# Reading a minibinder's interface with a PemK family protein

The target is a bacterial PemK family transcriptional regulator: MRRGEVRWHTFAAPDKRRPVLILTRASAIGFLNTLTVAPITSTMRGIPSEVFLDRADGFPADCAVNLDHIQTVPKAHLGSLIASLSSERMMEVQRATSFALGFDSSLI

The starting design is a 70-residue minibinder: DDDANISREQLIALAKRSIAMVKTKGKERMALAKTGPMPSEKARQGRKKLVATIAKNLLKVFKTMLKELQ

Folding the sequences together gives this model.
């Protein structure tokens, strides 16, 4: 289990099974019982805190990683691996996360 | 990337710095949302809500991490 993996997760009610992207750095995962994740949804708003995914990323339809909805989930509750995002996608995730933190003007 | 080894103490320090940074940047971004140029009042209200939501979510994440590490 490492940063960049997309896994299934079932949220509490009104619950929905959603893919989540693991954001927690690999070196920290061993210390933690809850991991930092971003949900992936079919709703695409076209804002800088989103990263669009498609069939090339291993997804059957267009969807978006929602970095504005970063949250914690129990590590033990993470389900099966769906995909691992490419290095290129993870650079886009880094940019979208930096926007969410307010560093967008100071990052390349 | 994430290939560097990091200690529990370094993670605690990082979480504390991240909480402080989110508070500082949240205040800066909210001030810009209140007084900066916007195409409409509806756009201003939307930006204010987005800034508040991001800050709230990130504070919860880093505070949860800190609680687990301590």
């Amino acid at each position: 289990m490492r940063r960049g993996e997309v896994r299934w997760h079932t949220f509490a009610a009104p619950d929905k099974r959603r893919p989540v992207l693991i954001l927690t750095r690999a070196s920290a995962i061993g210390f933690l019982n809850t991991l930092t994740v971003a949900p992936i949804t079919s709703t695409m708003r076209g804002i800088p805190s989103e990263v669009f995914l498609d069939r090339a990323d291993g997804f059957p339809a267009d969807c978006a990683v929602n970095l504005d909805h970063i949250q914690t989930v129990p590590k033990a509750h993470l389900g099966s691996l769906i995909a691992s995002l490419s290095s290129e996608r993870m650079m886009e995730v880094q940019r979208a996360t930096s926007f969410a933190l307010g560093f967008d003007s100071s990052l390349i | 990337d994430d290939d560097a080894n990091i200690s529990r103490e370094q993670l605690i320090a990082l979480a504390k710095r991240s909480i402080a940074m989110v508070k500082t940047k949240g205040k800066e971004r909210m001030a810009l949302a209140k007084t900066g140029p916007m195409p409409s009042e509806k756009a201003r209200q939307g930006r204010k809500k987005l800034v508040a939501t991001i800050a709230k979510n990130l504070l919860k994440v880093f505070k949860t991490m800190l609680k687990e590490l301590q």

Two binder helices lie against the target. The first reaches target A28 and F31 at one end and the F99–F103 stretch at the other. The second runs past target D68–T72 and finishes beside L32–T34.

All structures and effects on binding here are a prediction model's presumably sensible guesses, not measurements. Each design mutates the parent sequence, meaning the best so far, and only improvements are carried forward.

## 1. T53K

Binder T53, in the second helix, grazes target D68. With lysine here, the prediction is a worse binder. No reliable placement emerges, so contacts cannot explain why a positive charge near aspartate fails to help.

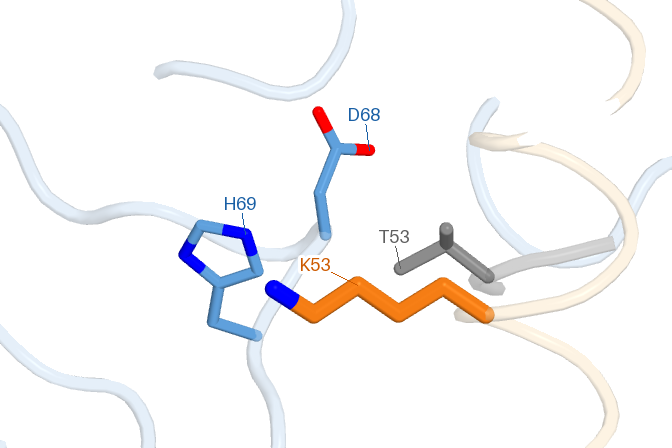
T53K beside target D68 and H69, with the old side chain gray, the new one orange and target residues blue. Each close-up shows one of several predicted models, with close polar atoms joined by dashes; the description keeps to bonds found in a majority of the models.

## 2. K25H

In the first helix, binder K25 rests against target F103. Compared with the parent sequence, K25H is predicted to bind worse. Its placement is uncertain, but histidine may be a poor substitute for lysine's long, flexible chain.

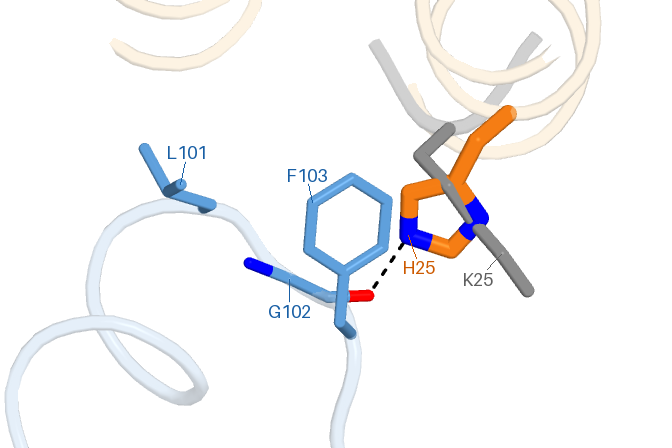
K25H near target L101, G102 and F103.

## 3. E68F

Binder E68, late in the second helix, touches target L32 and hydrogen-bonds to the N33 and T34 backbone and the T34 side chain. Under E68F, the modelled interaction is strongly disfavored. The binder has no dependable pose, plausibly because phenylalanine cannot supply those bonds.

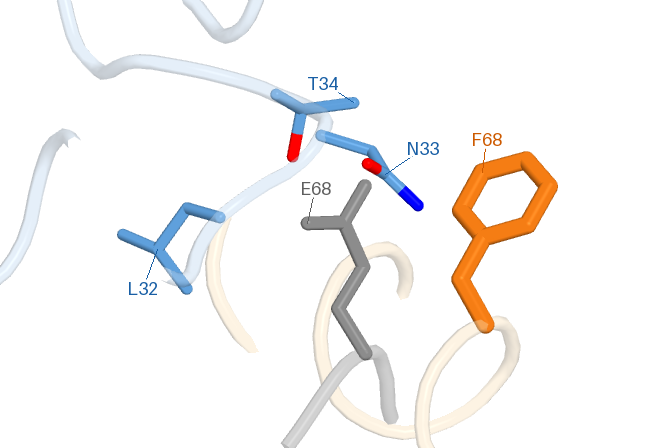
E68F beside target L32, N33 and T34.

## 4. I6L

Binder I6, in the opening loop, contacts target S27. Given I6L, the model expects greatly improved binding, and the mutation joins the parent sequence. Leucine only brushes target R25, S27 and F31, but binder L14, M21 and T53 now settle against target R25, L107 and D68, respectively. The change in branching may let the whole binder seat better.

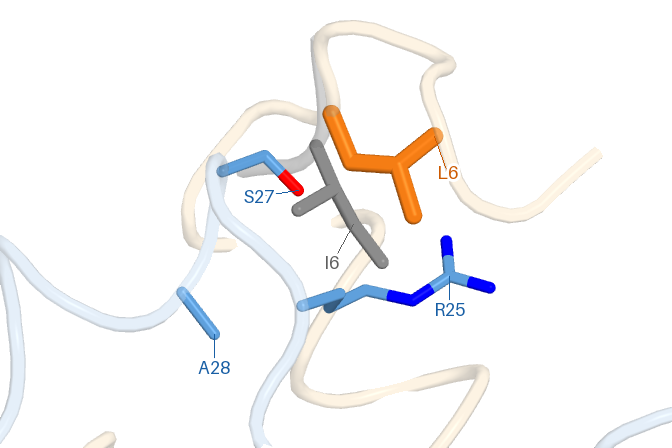
I6L near target R25, S27 and A28.

## 5. R8M

Consider R8M, which replaces a first-helix arginine lying against target F31. Predicted binding stays about the same. Methionine keeps that contact, suggesting the ring needs a hydrocarbon neighbor more than a charge.

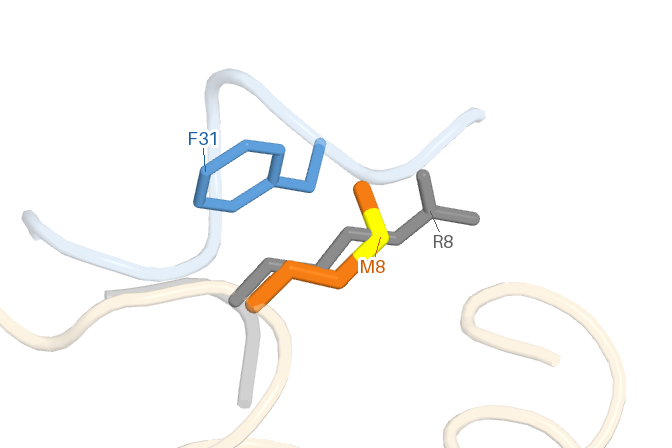
R8M beside target F31.

## 6. V22Y

Binder V22, in the first helix, touches target L101. Tyrosine makes a worse predicted binder. It reaches both L101 and F103, while binder N57 gains a bond to the target I70 backbone and binder V61 loses target Q71. The bulky ring may shift the helices unfavorably.

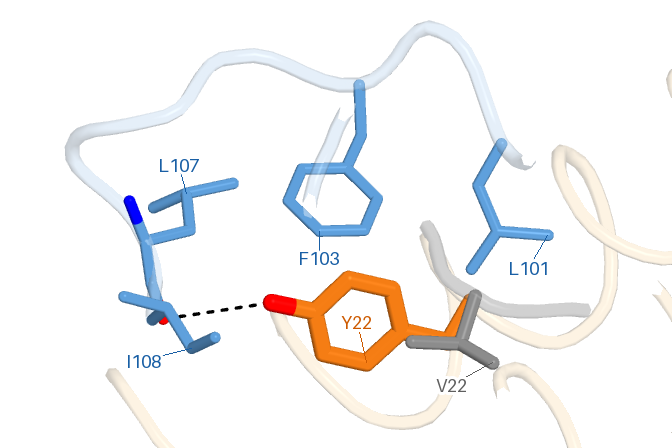
V22Y among target L101, F103 and L107.

## 7. N57Y

From the second helix, binder N57 hydrogen-bonds to the backbone of target D68. Against the parent sequence, N57Y is computed to be far worse. Tyrosine contacts target D68 and H69 without making that bond, so packing seems a poor trade for a well-placed amide.

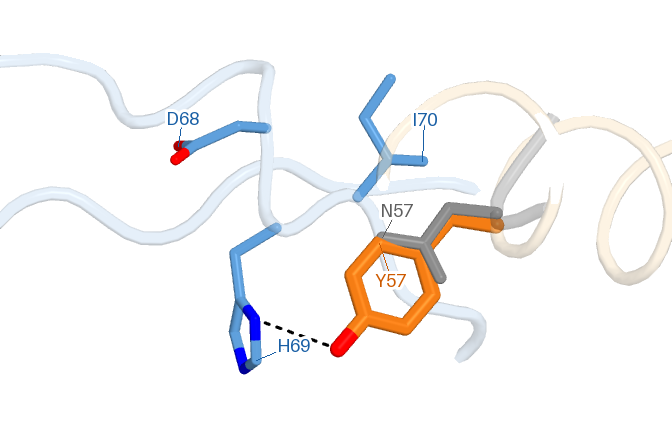
N57Y beside target D68, H69 and I70.

## 8. L14Y

Binder L14, in the first helix, leans on target R25. Under L14Y, the predicted interaction is essentially unaffected. Tyrosine keeps that contact and hydrogen-bonds to the target L107 backbone, but binder V61 loses target Q71, perhaps cancelling the gain.

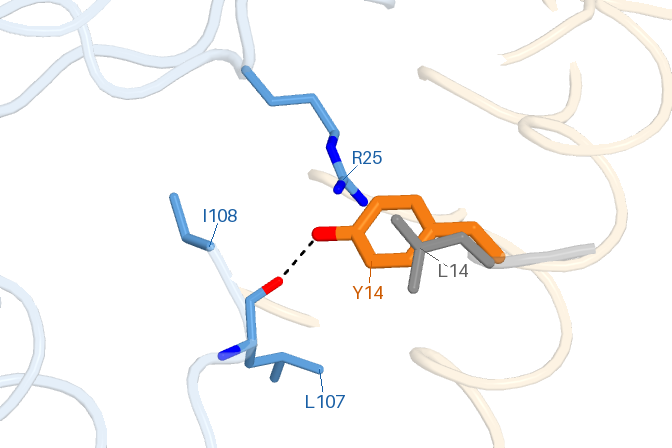
L14Y near target R25 and L107.

## 9. T64Q+M65E

In the second helix, binder T64 touches target T72 and binder M65 touches target L32. Given T64Q+M65E, the model expects improved binding, and both mutations are kept. The new residues have the same partners, so contacts do not explain the gain, and neither mutation can be credited alone.

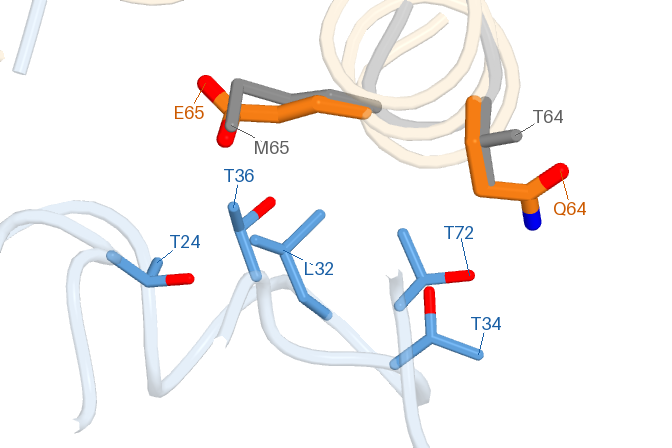
T64Q+M65E near target L32, T34 and T72.

## 10. R29A

Consider R29A, which trims a first-helix arginine touching target L101 and G102. It improves predicted binding and enters the parent sequence. Alanine retains L101, while binder R47 now contacts target A100 and hydrogen-bonds to the F99 backbone. Removing one arginine may make room for the other.

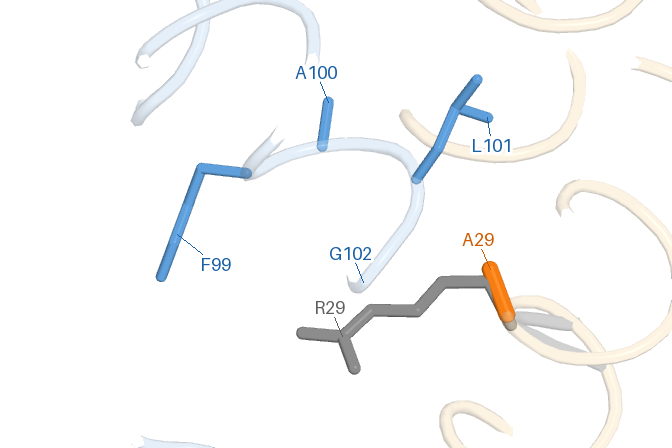
R29A beside target F99 through G102.

## 11. V61N

Binder V61, in the second helix, nestles among target T36, I70, Q71 and T72. Asparagine yields a far worse binder in the prediction. It keeps T36 and hydrogen-bonds to T72 but loses I70 and Q71. One new bond probably cannot repay the lost nonpolar packing.

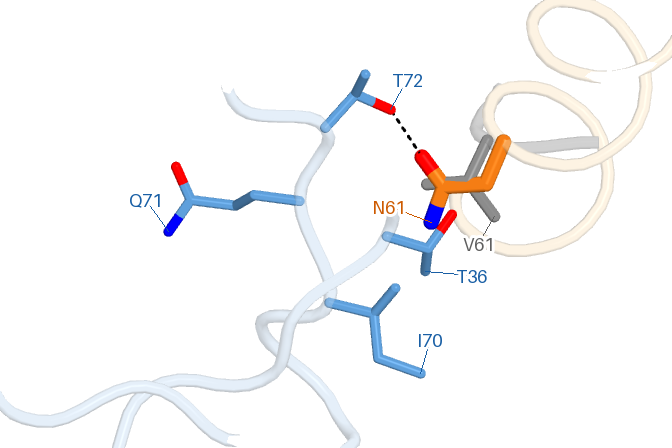
V61N among target T36, I70, Q71 and T72.

## 12. E68L

This mutation puts leucine where binder E68 hydrogen-bonds to target N33 and T34. Relative to the parent sequence, modelled binding is far worse. Leucine touches only target L32, and binder R47 loses its hold on target F99 and A100. Glutamate's bonds may steady the whole second helix.

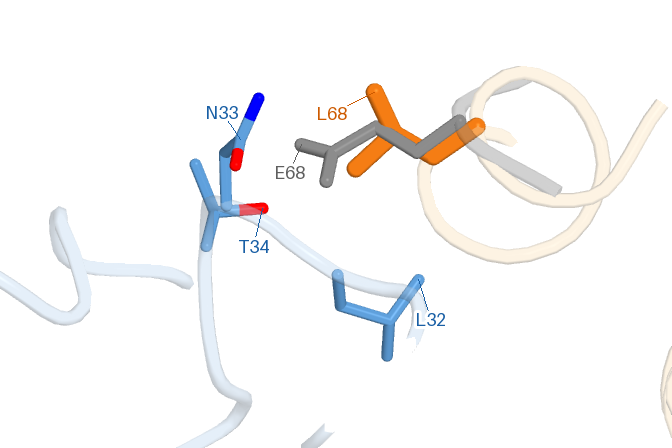
E68L beside target L32, N33 and T34.

## 13. L69N

Binder L69 ends the second helix against target F31 and L32. Under L69N, the computed interaction is heavily disfavored. The model cannot place this variant with confidence, though a polar amide likely suits that oily patch poorly.

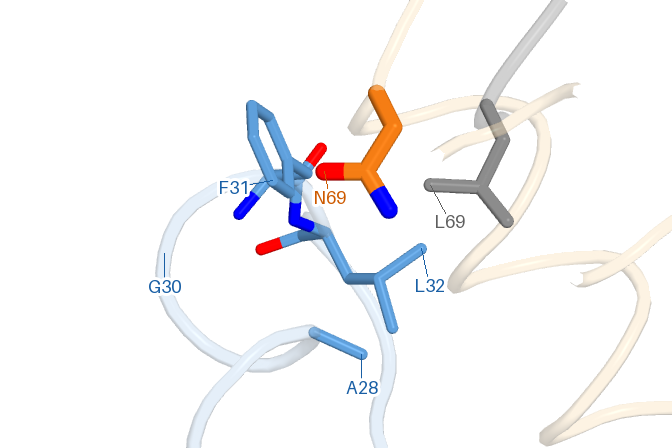
L69N, overlaid on the parent's pose, near target F31 and L32.

## 14. R8K

Binder R8 lies along target F31. Given lysine instead, the model expects roughly unaltered binding. The contact survives, as it does with methionine, suggesting that several long, flexible side chains can serve here.

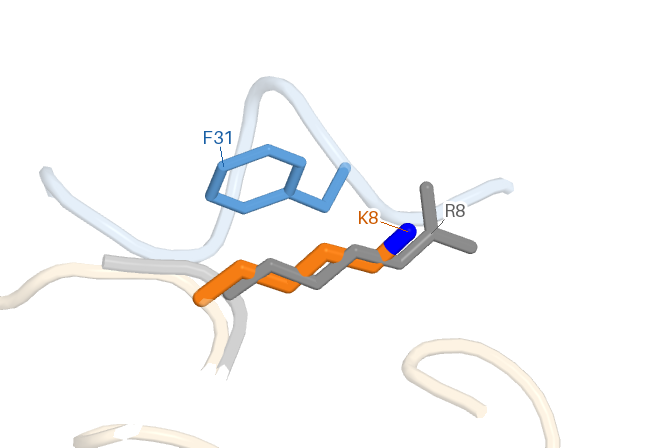
R8K beside target F31.

## 15. L11F

Consider L11F, which enlarges a first-helix leucine touching target A28 and F31. Predicted binding worsens. Phenylalanine keeps both and adds target R25 and S27, but binder R47 loses target A100. The ring may fit locally at a cost to seating elsewhere.

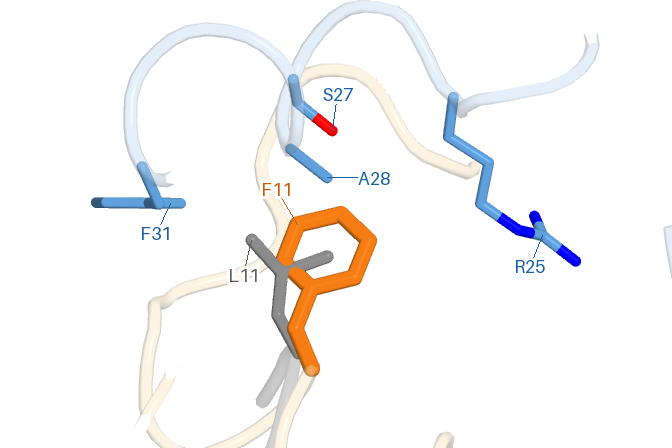
L11F among target R25, S27, A28 and F31.

## 16. E68M

Here flexible methionine replaces binder E68, the hydrogen-bonding partner of target N33 and T34. The result is a far worse predicted binder. Methionine touches target L32 and T34 without those bonds, and new ones from binder Q64 to target T34 and T72 do not compensate. The missing carboxylate again looks responsible.

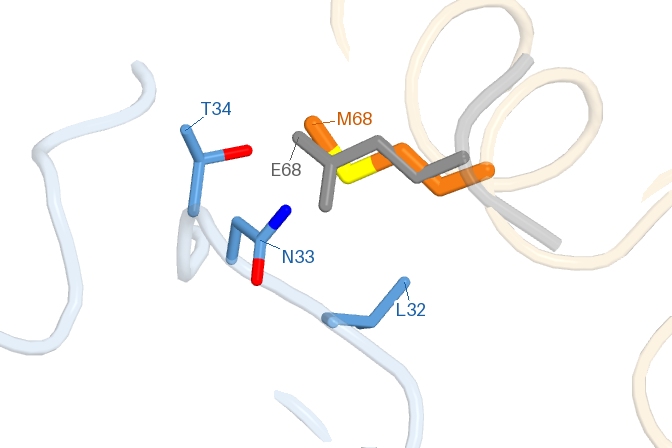
E68M beside target L32, N33 and T34.

## 17. I54H

Binder I54, in the second helix, sits against target D68 and A100. Next to the parent sequence, I54H is predicted to fare far worse. Histidine keeps both and adds target L67, but binder L50 loses target P48 and binder L58 loses target T97. The polar ring probably disturbs its neighbors' packing.

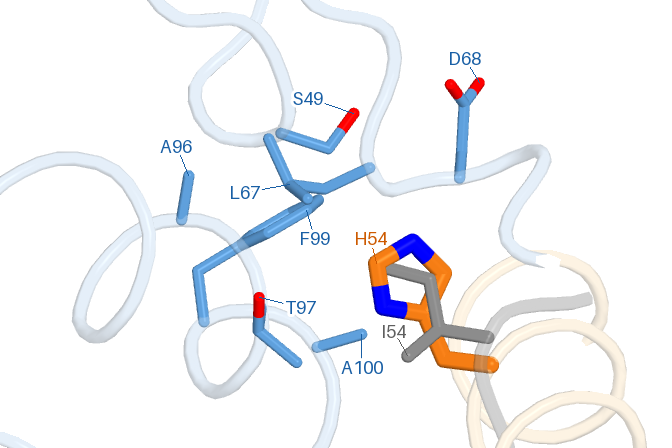
I54H among target L67, D68, T97 and A100.

## 18. V51I

Binder V51, in the second helix, just skims target A100 and L101. Under V51I, the modelled interaction is about the same. Isoleucine's contact is equally faint, so its extra carbon apparently adds little.

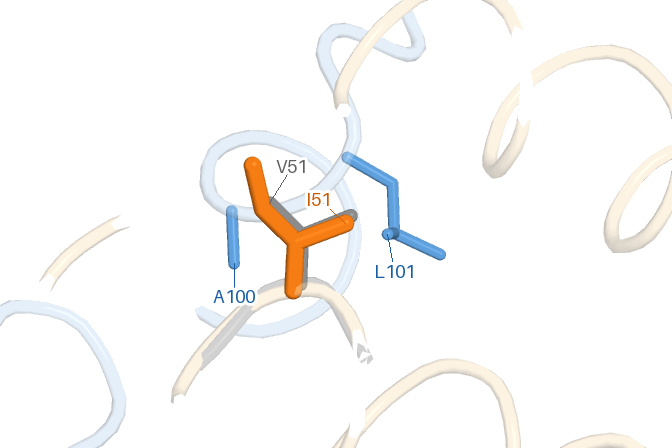
V51I near target A100 and L101.

## What this target wants from a binder

The best design overall is design 10, which carries I6L+R29A+T64Q+M65E. Its interface is confidently modelled, and it is predicted to bind far better than the start.

Its sequence is: DDDANLSREQLIALAKRSIAMVKTKGKEAMALAKTGPMPSEKARQGRKKLVATIAKNLLKVFKQELKELQ

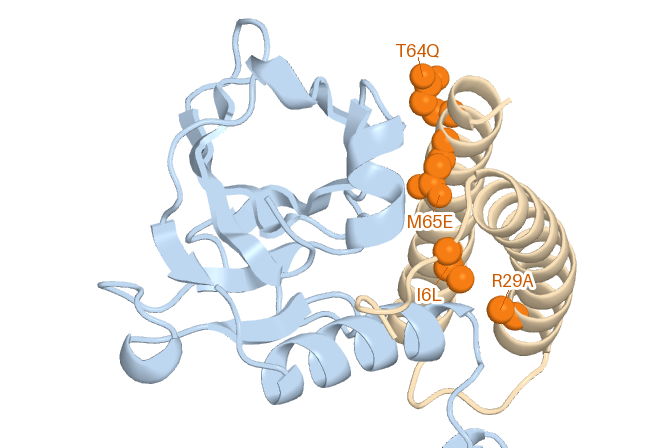
The final complex, with the target pale blue, the binder pale orange and side chains that differ from the start as orange spheres.

The predictions favor two polar anchors on the binder's second helix: glutamate at 68, bonding to target N33 and T34, and asparagine at 57, bonding to the target D68 backbone. Around them, they favor branched nonpolar side chains: binder I54 against target D68 and A100, V61 against target T36 and I70–T72, and L69 against target F31 and L32. Hydrophobic or aromatic replacements at the anchors, and polar ones at these packing sites, all bring large predicted losses.

Elsewhere on the binder, shape seems to matter most. The model prefers leucine to isoleucine at 6 and alanine to arginine at 29, where the smaller residue may let R47 reach the target backbone. It also favors Q64 and E65, tested only as a pair. Positions 8, 14 and 51 tolerate the substitutions tried.

Finally, the predictions argue against lysine at binder position 53 and against rings in place of binder L11, V22 or K25. On this surface, a side chain that touches more of the target does not necessarily fit it better.